User: The target is the ribonuclease P protein component from Bacillota: MKKTYVIKQNHEFRRLYHRGKSVANRYLVLYCLKNRLGHNRLGLTVSAKYGCAVERNRAKRLFREAYRLHEAEFKPGFDFVLVARARMQGASCADVEKALLKAARDLHVVQDVKEGMNG

The starting antibody Fv, numbered sequentially along each chain, is: VH: EVQLVESGGGLVKPGGSLRLSCAASGFTFDLYSFNWVRQAPGKGLEWVGRIFEEIIGSPTDYAAPVKGRFTISRDDSKNTLYLQMNSLKSEDTAVYYCTTTQPFSGGGSYFNYWGQGTLVTVSS VL: QSVLTQPPSVSGAPGQRVTISCTGSSSDFEYLENVYWYQQLPGTAPKLIIYGDNKRPSGVPDRFSASKSGPSASLAITGLQAEDEADYYCQSVTDSENDPTVFGTGTKVTVL

A model of the two together, with the target as the first chain:
């Protein structure tokens, strides 16, 4: 993610859980919070109850790939956290992409072609 | 809709322990975060602590006056929230409320569902 | 130390307008980004009446409204009714794990 940085520290995740807007669908929960950094940041949460280490790592890879493919479509200046729901096990990359974009549109953090020029 | 019912309040001597329960119904429990808020007789509202959603691993936070003495836990199989209170002091005397925010309500950390409270009295 | 200060009491006659201020006194509140308001009738649990700066939950009359500017927020009650006699608390948030949720000092509204 060339223009998006990684959220690593626990207190940064907790800030989004505490103050962020969120939406859930079948596969995921997306948290978002505006930042003052001029760029986006992305955190990934896959709990121990989701599955084994292999399954959790696959979930994280699906999230990274879905976000990377659509990174330019996201509004700048936001922190995001993606949380995997149990039904995401067995989901394809295309399933996760659709779920991510739906959640992002519902949170109004996707640039529209016309509205992306917010001028 | 969400319903919250606290129980377990009562009279306890200083240094004692008490466990409060908050039975919850009408929702998908694992997607809710929960808070304990207390109110000393004739005083204002004071945040005690919180436990986040099960889906993110249920981390907890505590107010400074109770940290190390109080423990919040949740049992999602029973839809029940707990507050374990140890080393109780007279200043812990209050009505204790469990509270939550409906998930996916547009963000923020506010409390739109409250139980009716349970009284804890810490007295010699 | 994060503090939200409210007047201890305000009063008004039925039909009048009253306002309740809520002012942050620490650097955590130089801008109140999230302000919520609660009504607590005598002997009852608090009830949310304002969220999202000026949104009302279902069942809260439109005579309750709120505003904010900088470190301050205000709740207005127009058309004051006897049933509005209660304690009112503002609430905001901080980035502190030790103090993430801060309630105001509380205001008693008396209907004359």
């Amino acid at each position: 993610m060339k223009k998006t940085y990684v959220i690593k520290q626990n207190h940064e995740f907790r800030r989004l859980y505490h103050r962020g807007k969120s939406v859930a669908n079948r596969y995921l929960v997306l948290y978002c919070l505006k930042n003052r950094l001029g760029h986006n940041r992305l955190g990934l949460t896959v709990s121990a109850k989701y599955g084994c280490a292999v399954e959790r790592n696959r979930a994280k890879r699906l999230f990274r790939e879905a976000y990377r493919l659509h990174e330019a479509e996201f509004k700048p200046g936001f922190d995001f956290v993606l949380v995997a729901r149990a039904r995401m096990q067995g989901a394809s990359c295309a399933d996760v992409e659709k779920a991510l974009l739906k959640a992002a549109r519902d949170l109004h953090v996707v640039q529209d072609v016309k509205e992306g020029m917010n001028g | 809709e969400v319903q919250l019912v606290e129980s377990g309040g009562g009279l306890v001597k200083p240094g004692g322990s008490l466990r409060l329960s908050c039975a919850a119904s009408g929702f998908t429990f694992d997607l809710y975060s929960f808070n304990w808020v207390r109110q000393a007789p004739g005083k204002g509202l004071e945040w005690v602590g919180r436990i986040f959603e099960e889906i993110i691993g249920s981390p907890t936070d505590y107010a400074a006056p109770v940290k190390g003495r109080f423990t919040i836990s949740r049992d999602d199989s029973k839809n029940t929230l707990y507050l374990q209170m140890n080393s109780l002091k007279s200043e812990d005397t209050a009505v204790y409320y469990c509270t939550t925010t409906q998930p996916f309500s547009g963000g923020g950390s506010y409390f739109n569902y409250w139980g009716q409270g349970t009284l804890v009295t810490v007295s010699s | 130390q994060s503090v939200l200060t409210q007047p201890p009491s305000v009063s008004g006659a039925p039909g009048q307008r009253v306002t309740i201020s809520c002012t942050g006194s620490s650097s955590d509140f130089e801008y109140l980004e999230n302000v919520y308001w609660y009504q607590q009738l005598p002997g009852t649990a608090p009830k949310l009446i304002i969220y999202g700066d000026n949104k009302r939950p279902s069942g809260v009359p439109d005579r309750f409204s709120a505003s904010k500017s900088g470190p301050s927020a205000s709740l207005a009650i127009t058309g004051l009714q006897a049933e509005d006699e209660a304690d009112y608390y503002c609430q905001s948030v901080t980035d502190s794990e030790n103090d993430p949720t801060v309630f105001g000092t509380g205001t008693k509204v008396t209907v004359l």

All structures and changes in binding here are computed, not measured.

What is predicted to happen to binding with VH L31F/F104W/G108V?

Expert: It probably stays level, so the start remains the baseline. VH F31, in CDR-H1, rests against target R85 as leucine did. In CDR-H3, W104 keeps target A24, trades V23 for V29 and adds a backbone hydrogen bond to target Y31, while V108 only grazes the target. VH E53 and S109 lose their hydrogen bonds to target Y31 and H18, so gains and losses may cancel.

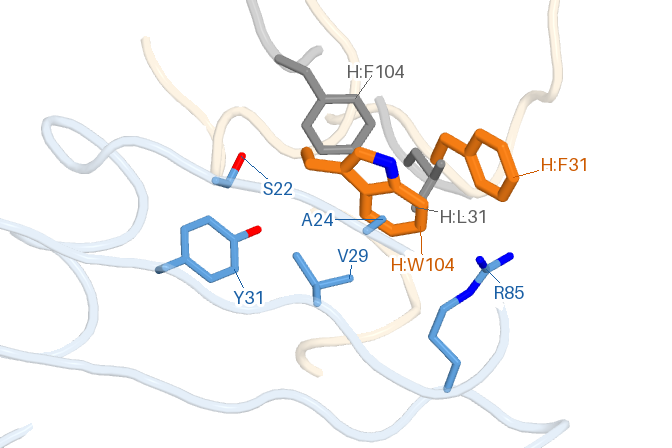
VH F104W and L31F near target A24, V29, Y31 and R85, with the old binder laid onto the new pose, old side chains gray, new ones orange and target residues blue. The close-ups each come from a single predicted structure, whose polar contacts are dashed; the text counts only contacts that most of the models share.

User: Would VH F52L/I55L/G108K be expected to raise or lower binding relative to the baseline?

Expert: Lower it, most likely. In CDR-H2, L52 still meets target Y17 and H18, but L55 loses isoleucine's packing against target V83. VH K108 finds no steady partner, and the same two hydrogen bonds disappear. Looser packing or extra positive charge near a basic surface could be responsible.

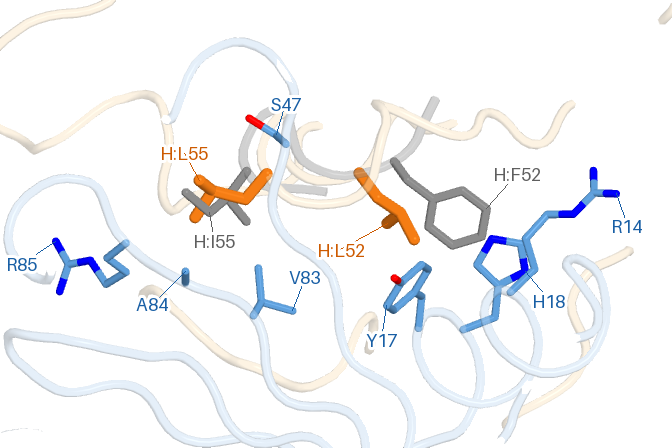
VH I55L and F52L near target Y17, H18 and V83.

User: Which direction does predicted binding move with VH G106P plus VL P57A/E97L?

Expert: It is predicted to stay flat. VH P106 settles against target K21, and VL L97, in CDR-L3, against target H11 and R14. Position 57 in CDR-L2 has no steady contact either way. VL V93 loses its packing on target H18 and R19, perhaps offsetting the additions.

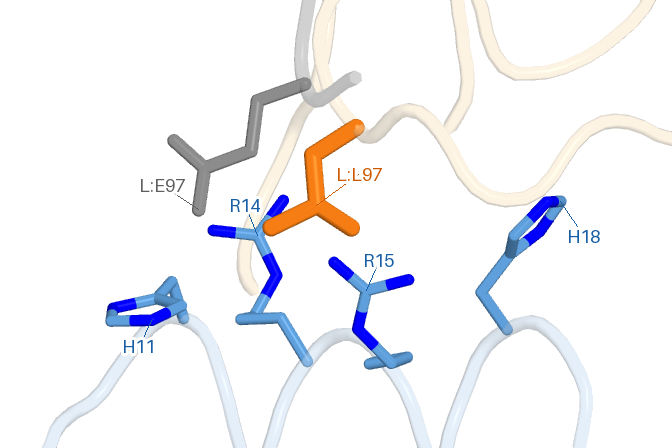
VL E97L near target H11, R14, R15 and H18.

User: Is the VH L31E/F104Y/G106T mutant expected to bind less well than the baseline?

Expert: No, it is predicted to bind better and becomes the baseline. VH E31 forms a salt bridge with target R85, where leucine offered only packing. VH Y104 lies against target A24 and V29 instead of V23 and A24, while T106, like glycine, just brushes target K21. The charge pairing is a plausible contributor, though no substitution is isolated.

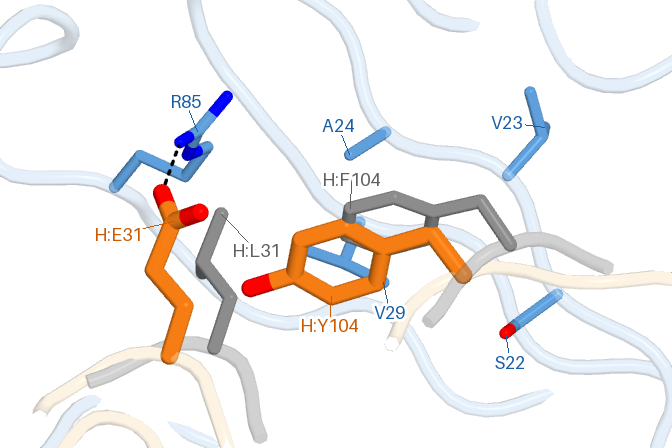
VH F104Y and L31E near target V23, A24, V29 and R85.

User: Should VH Y104I/T106Q plus VL T94Q go into affinity maturation?

Expert: No, the predictions show binding falling sharply. The pose shifts, with VH I104 leaving target A24 and V29 for Y17 and Y31. Both glutamines make only glancing contact. VH I56 loses target T45, and VH S109 loses its hydrogen bonds to target H18. A broad ring at VH 104 may help hold CDR-H3 in place on the target's strands.

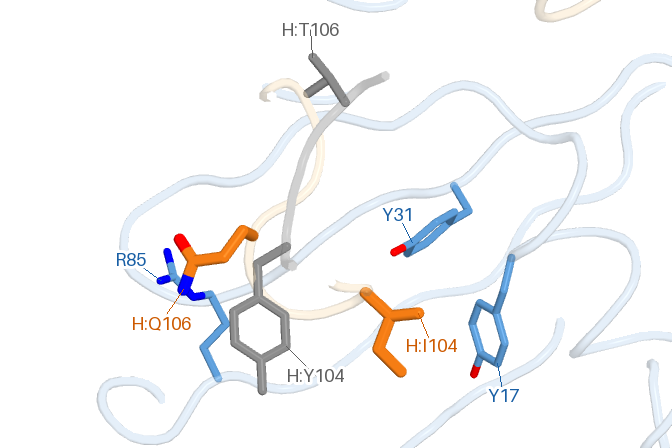
VH Y104I and T106Q with target Y17, Y31 and R85, the old binder laid onto the new pose.

User: What happens to modelled binding with VH I56R/P59W/S105N?

Expert: It probably deteriorates a great deal. VH R56 keeps target Y17 and hydrogen bonds to target Y31, but gives up isoleucine's contacts with T45 and V83. VH W59 spreads from target R14 onto N10 and Y17, while N105 remains peripheral. The salt bridge from VH E54 to target K49 also breaks. A charged side chain may fit poorly in the largely hydrophobic patch around VH 56.

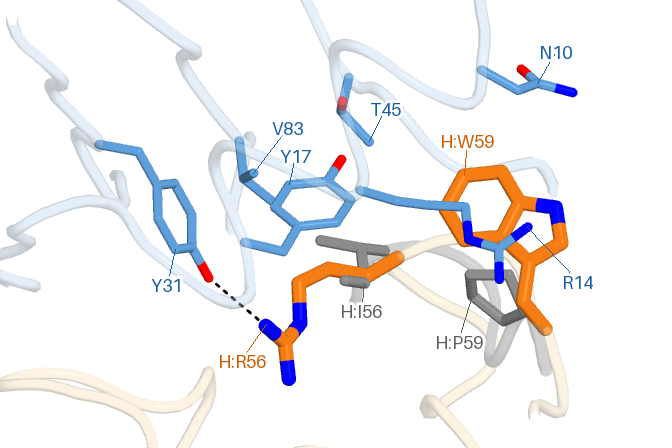
VH I56R and P59W near target N10, R14, Y17, Y31, T45 and V83.

User: Is VL Y31N predicted to raise or lower binding?

Expert: Neither, most likely, and the baseline stands. This CDR-L1 tyrosine only skims target R36, and asparagine makes no steady contact, so there seems little to lose.

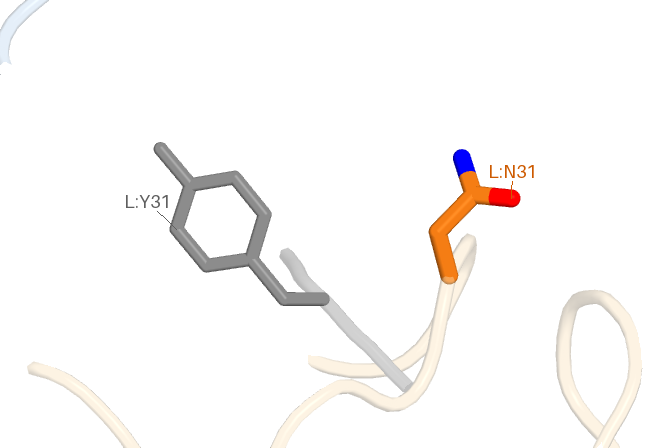
VL Y31N, with the old binder laid onto the new pose and no target residue close enough to draw.

User: Which way does computed binding move with VH R50K/Y104M/T106A?

Expert: Steeply downward, in the prediction. VH K50, in CDR-H2, still lies against target H18 but lacks arginine's hydrogen bond to it. VH M104 loses the packing on target A24 and V29, and A106 has no steady contact. Target H18 gains VH D61 and F52 as partners but loses its contacts with VH S109 and VL V93. Again a large loss accompanies removal of the ring at VH 104, though the changes around H18 could matter too.

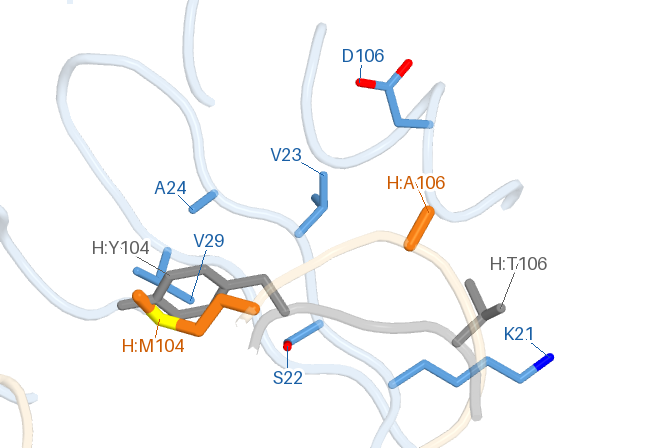
VH Y104M and T106A near target K21, S22, A24 and V29.

User: Is the VL D95S mutant predicted to bind less well than the baseline?

Expert: No, it is expected to bind about as well, and the baseline keeps its aspartate. That CDR-L3 residue forms salt bridges with target R15 and R19, whereas serine hardly reaches R19. The contacts don't explain the tolerance, although exposed salt bridges often contribute little because water competes for both partners.

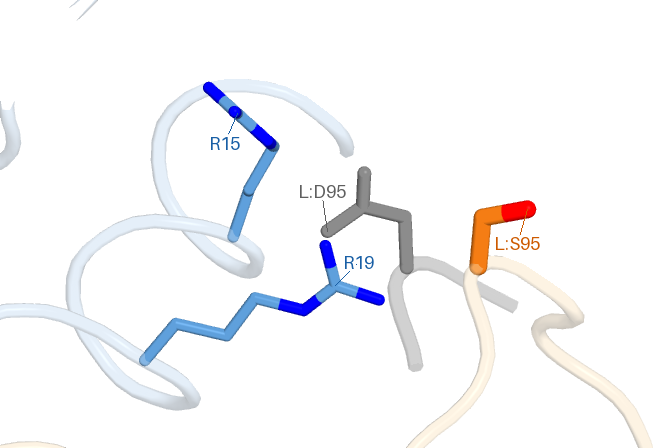
VL D95S near target R15 and R19.

User: Should VH I56L go into affinity maturation?

Expert: Yes, it is predicted to boost binding and becomes the baseline. Leucine keeps target Y17 and V83 and exchanges T45 for Y31. Branching one carbon farther from the backbone may fit it better against the two tyrosines. The gain comes despite losing the hydrogen bond from VH E53 to target Y31, which therefore looks dispensable.

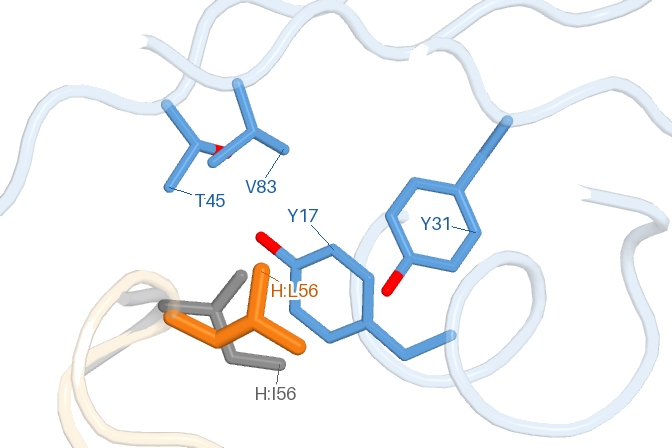
VH I56L near target Y17, Y31, T45 and V83.

User: What is expected to happen to binding with VL T94I?

Expert: It probably deteriorates. Neither side chain makes much contact with the target, but VL P100, in the same CDR-L3 loop, loses its packing and backbone hydrogen bond to target H18. The effect may be indirect, with threonine supporting the loop's shape better than the bulkier, nonpolar isoleucine.

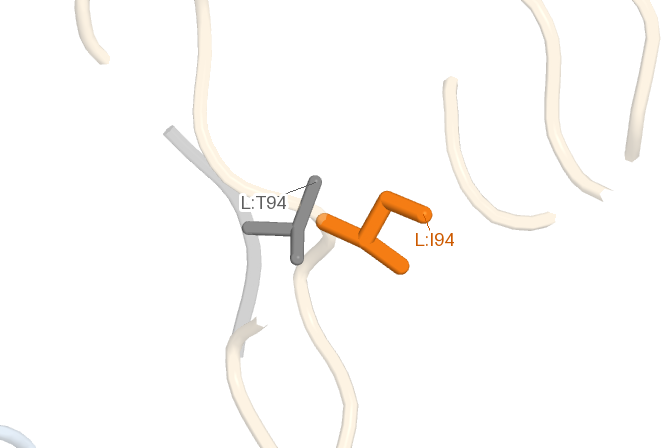
VL T94I, with no target residue close enough to draw.

User: Would VH F52M/S105V/G107L be expected to raise or lower binding?

Expert: It is predicted to lower it, and by a lot. VH M52 retains the contact with target Y17, but CDR-H3 lets go. VH V105 lacks serine's backbone-to-backbone hydrogen bond with target S22, and L107 loses glycine's light contact with target R19 to K21. VH G108 and S109 also lose their hydrogen bonds to target R19 and H18. Small residues may be what lets this loop lie backbone against backbone.

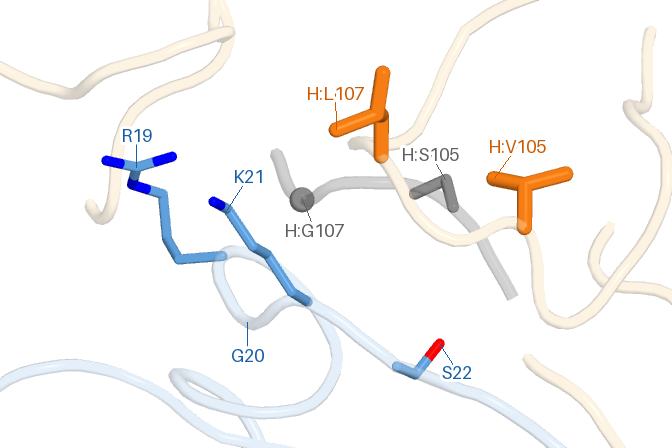
VH G107L and S105V near target R19, G20, K21 and S22.

User: Which direction does modelled binding move with VH L56Y/G107K/S109V?

Expert: Far downward, by prediction, and no reliable pose emerges, so the new contacts are unknown. Tyrosine might crowd the space leucine fills by target Y17, Y31 and V83. Lysine brings positive charge near target R19 and K21, and valine lacks the hydroxyl serine can offer target H18. Any of these could contribute.

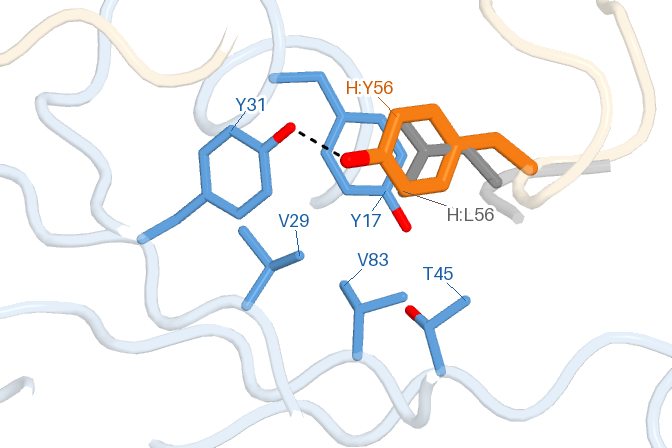
VH L56Y with target Y17, V29, Y31, T45 and V83.

User: Is the mutant with VH F52Y plus VL N34Y/T101D expected to bind less well than the baseline?

Expert: No, it is predicted to bind better and becomes the baseline. VH Y52 keeps target Y17 and adds R14, which VH P59 now meets too. VL D101, in CDR-L3, hydrogen bonds to target H18, which threonine only grazed, while VH S109 and VL P100 each lose a hydrogen bond to H18. VL Y34, in CDR-L1, just brushes target R19, as asparagine did. The wider aromatic contact and the carboxylate beside histidine are plausible causes, but cannot be separated.

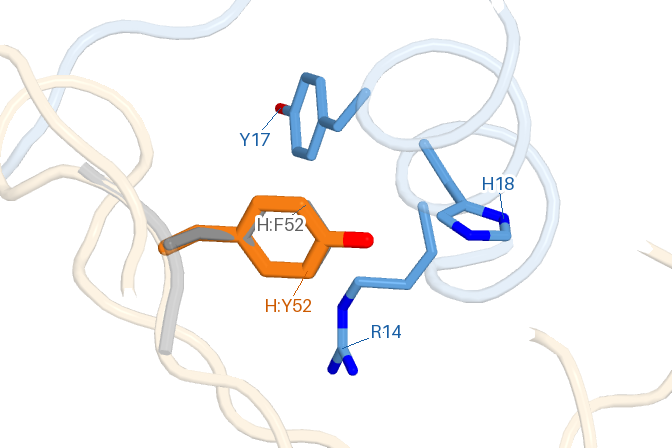
VH F52Y near target R14, Y17 and H18.

User: Which design is best overall, and what does this target want?

Expert: The best carries VH L31E/F52Y/I56L/F104Y/G106T and VL N34Y/T101D. It has a confidently modelled interface and is predicted to bind far better than the start: VH: EVQLVESGGGLVKPGGSLRLSCAASGFTFDEYSFNWVRQAPGKGLEWVGRIYEEILGSPTDYAAPVKGRFTISRDDSKNTLYLQMNSLKSEDTAVYYCTTTQPYSTGGSYFNYWGQGTLVTVSS VL: QSVLTQPPSVSGAPGQRVTISCTGSSSDFEYLEYVYWYQQLPGTAPKLIIYGDNKRPSGVPDRFSASKSGPSASLAITGLQAEDEADYYCQSVTDSENDPDVFGTGTKVTVL

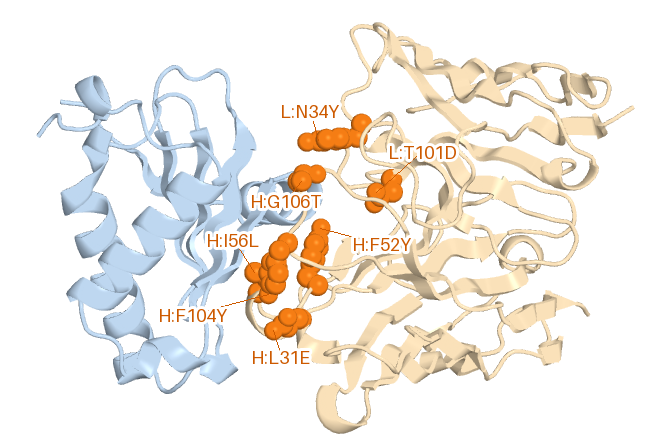
The whole final complex, with the target pale blue, the binder pale orange and side chains that differ from the start as orange spheres.

The predictions favor hydrophobic packing on the target's strands and adjoining helix. The clearest case is leucine at VH 56 against target Y17, Y31 and V83, supported by VH I55 on V83. They also appear to favor aromatic rings, with tyrosine at VH 104 over target A24 and V29 and at VH 52 against target R14 and Y17.

Around this core, acidic residues meet basic ones: VH E31, E54 and D61 pair with target R85, K49 and R14, and VL E33 with R19. VL D101 supplies a hydrogen bond to target H18. Not every charge pair counts, since VL D95 seems replaceable. Small residues at VH 105 and 107 to 109 appear to suit the close approach to target H18 through S22.

The predictions argue against isoleucine at VL 94. Less certainly, because these came in combinations, they disfavor nonaromatic residues at VH 52 and 104, arginine or tyrosine at VH 56, and leucine or lysine in place of VH G107.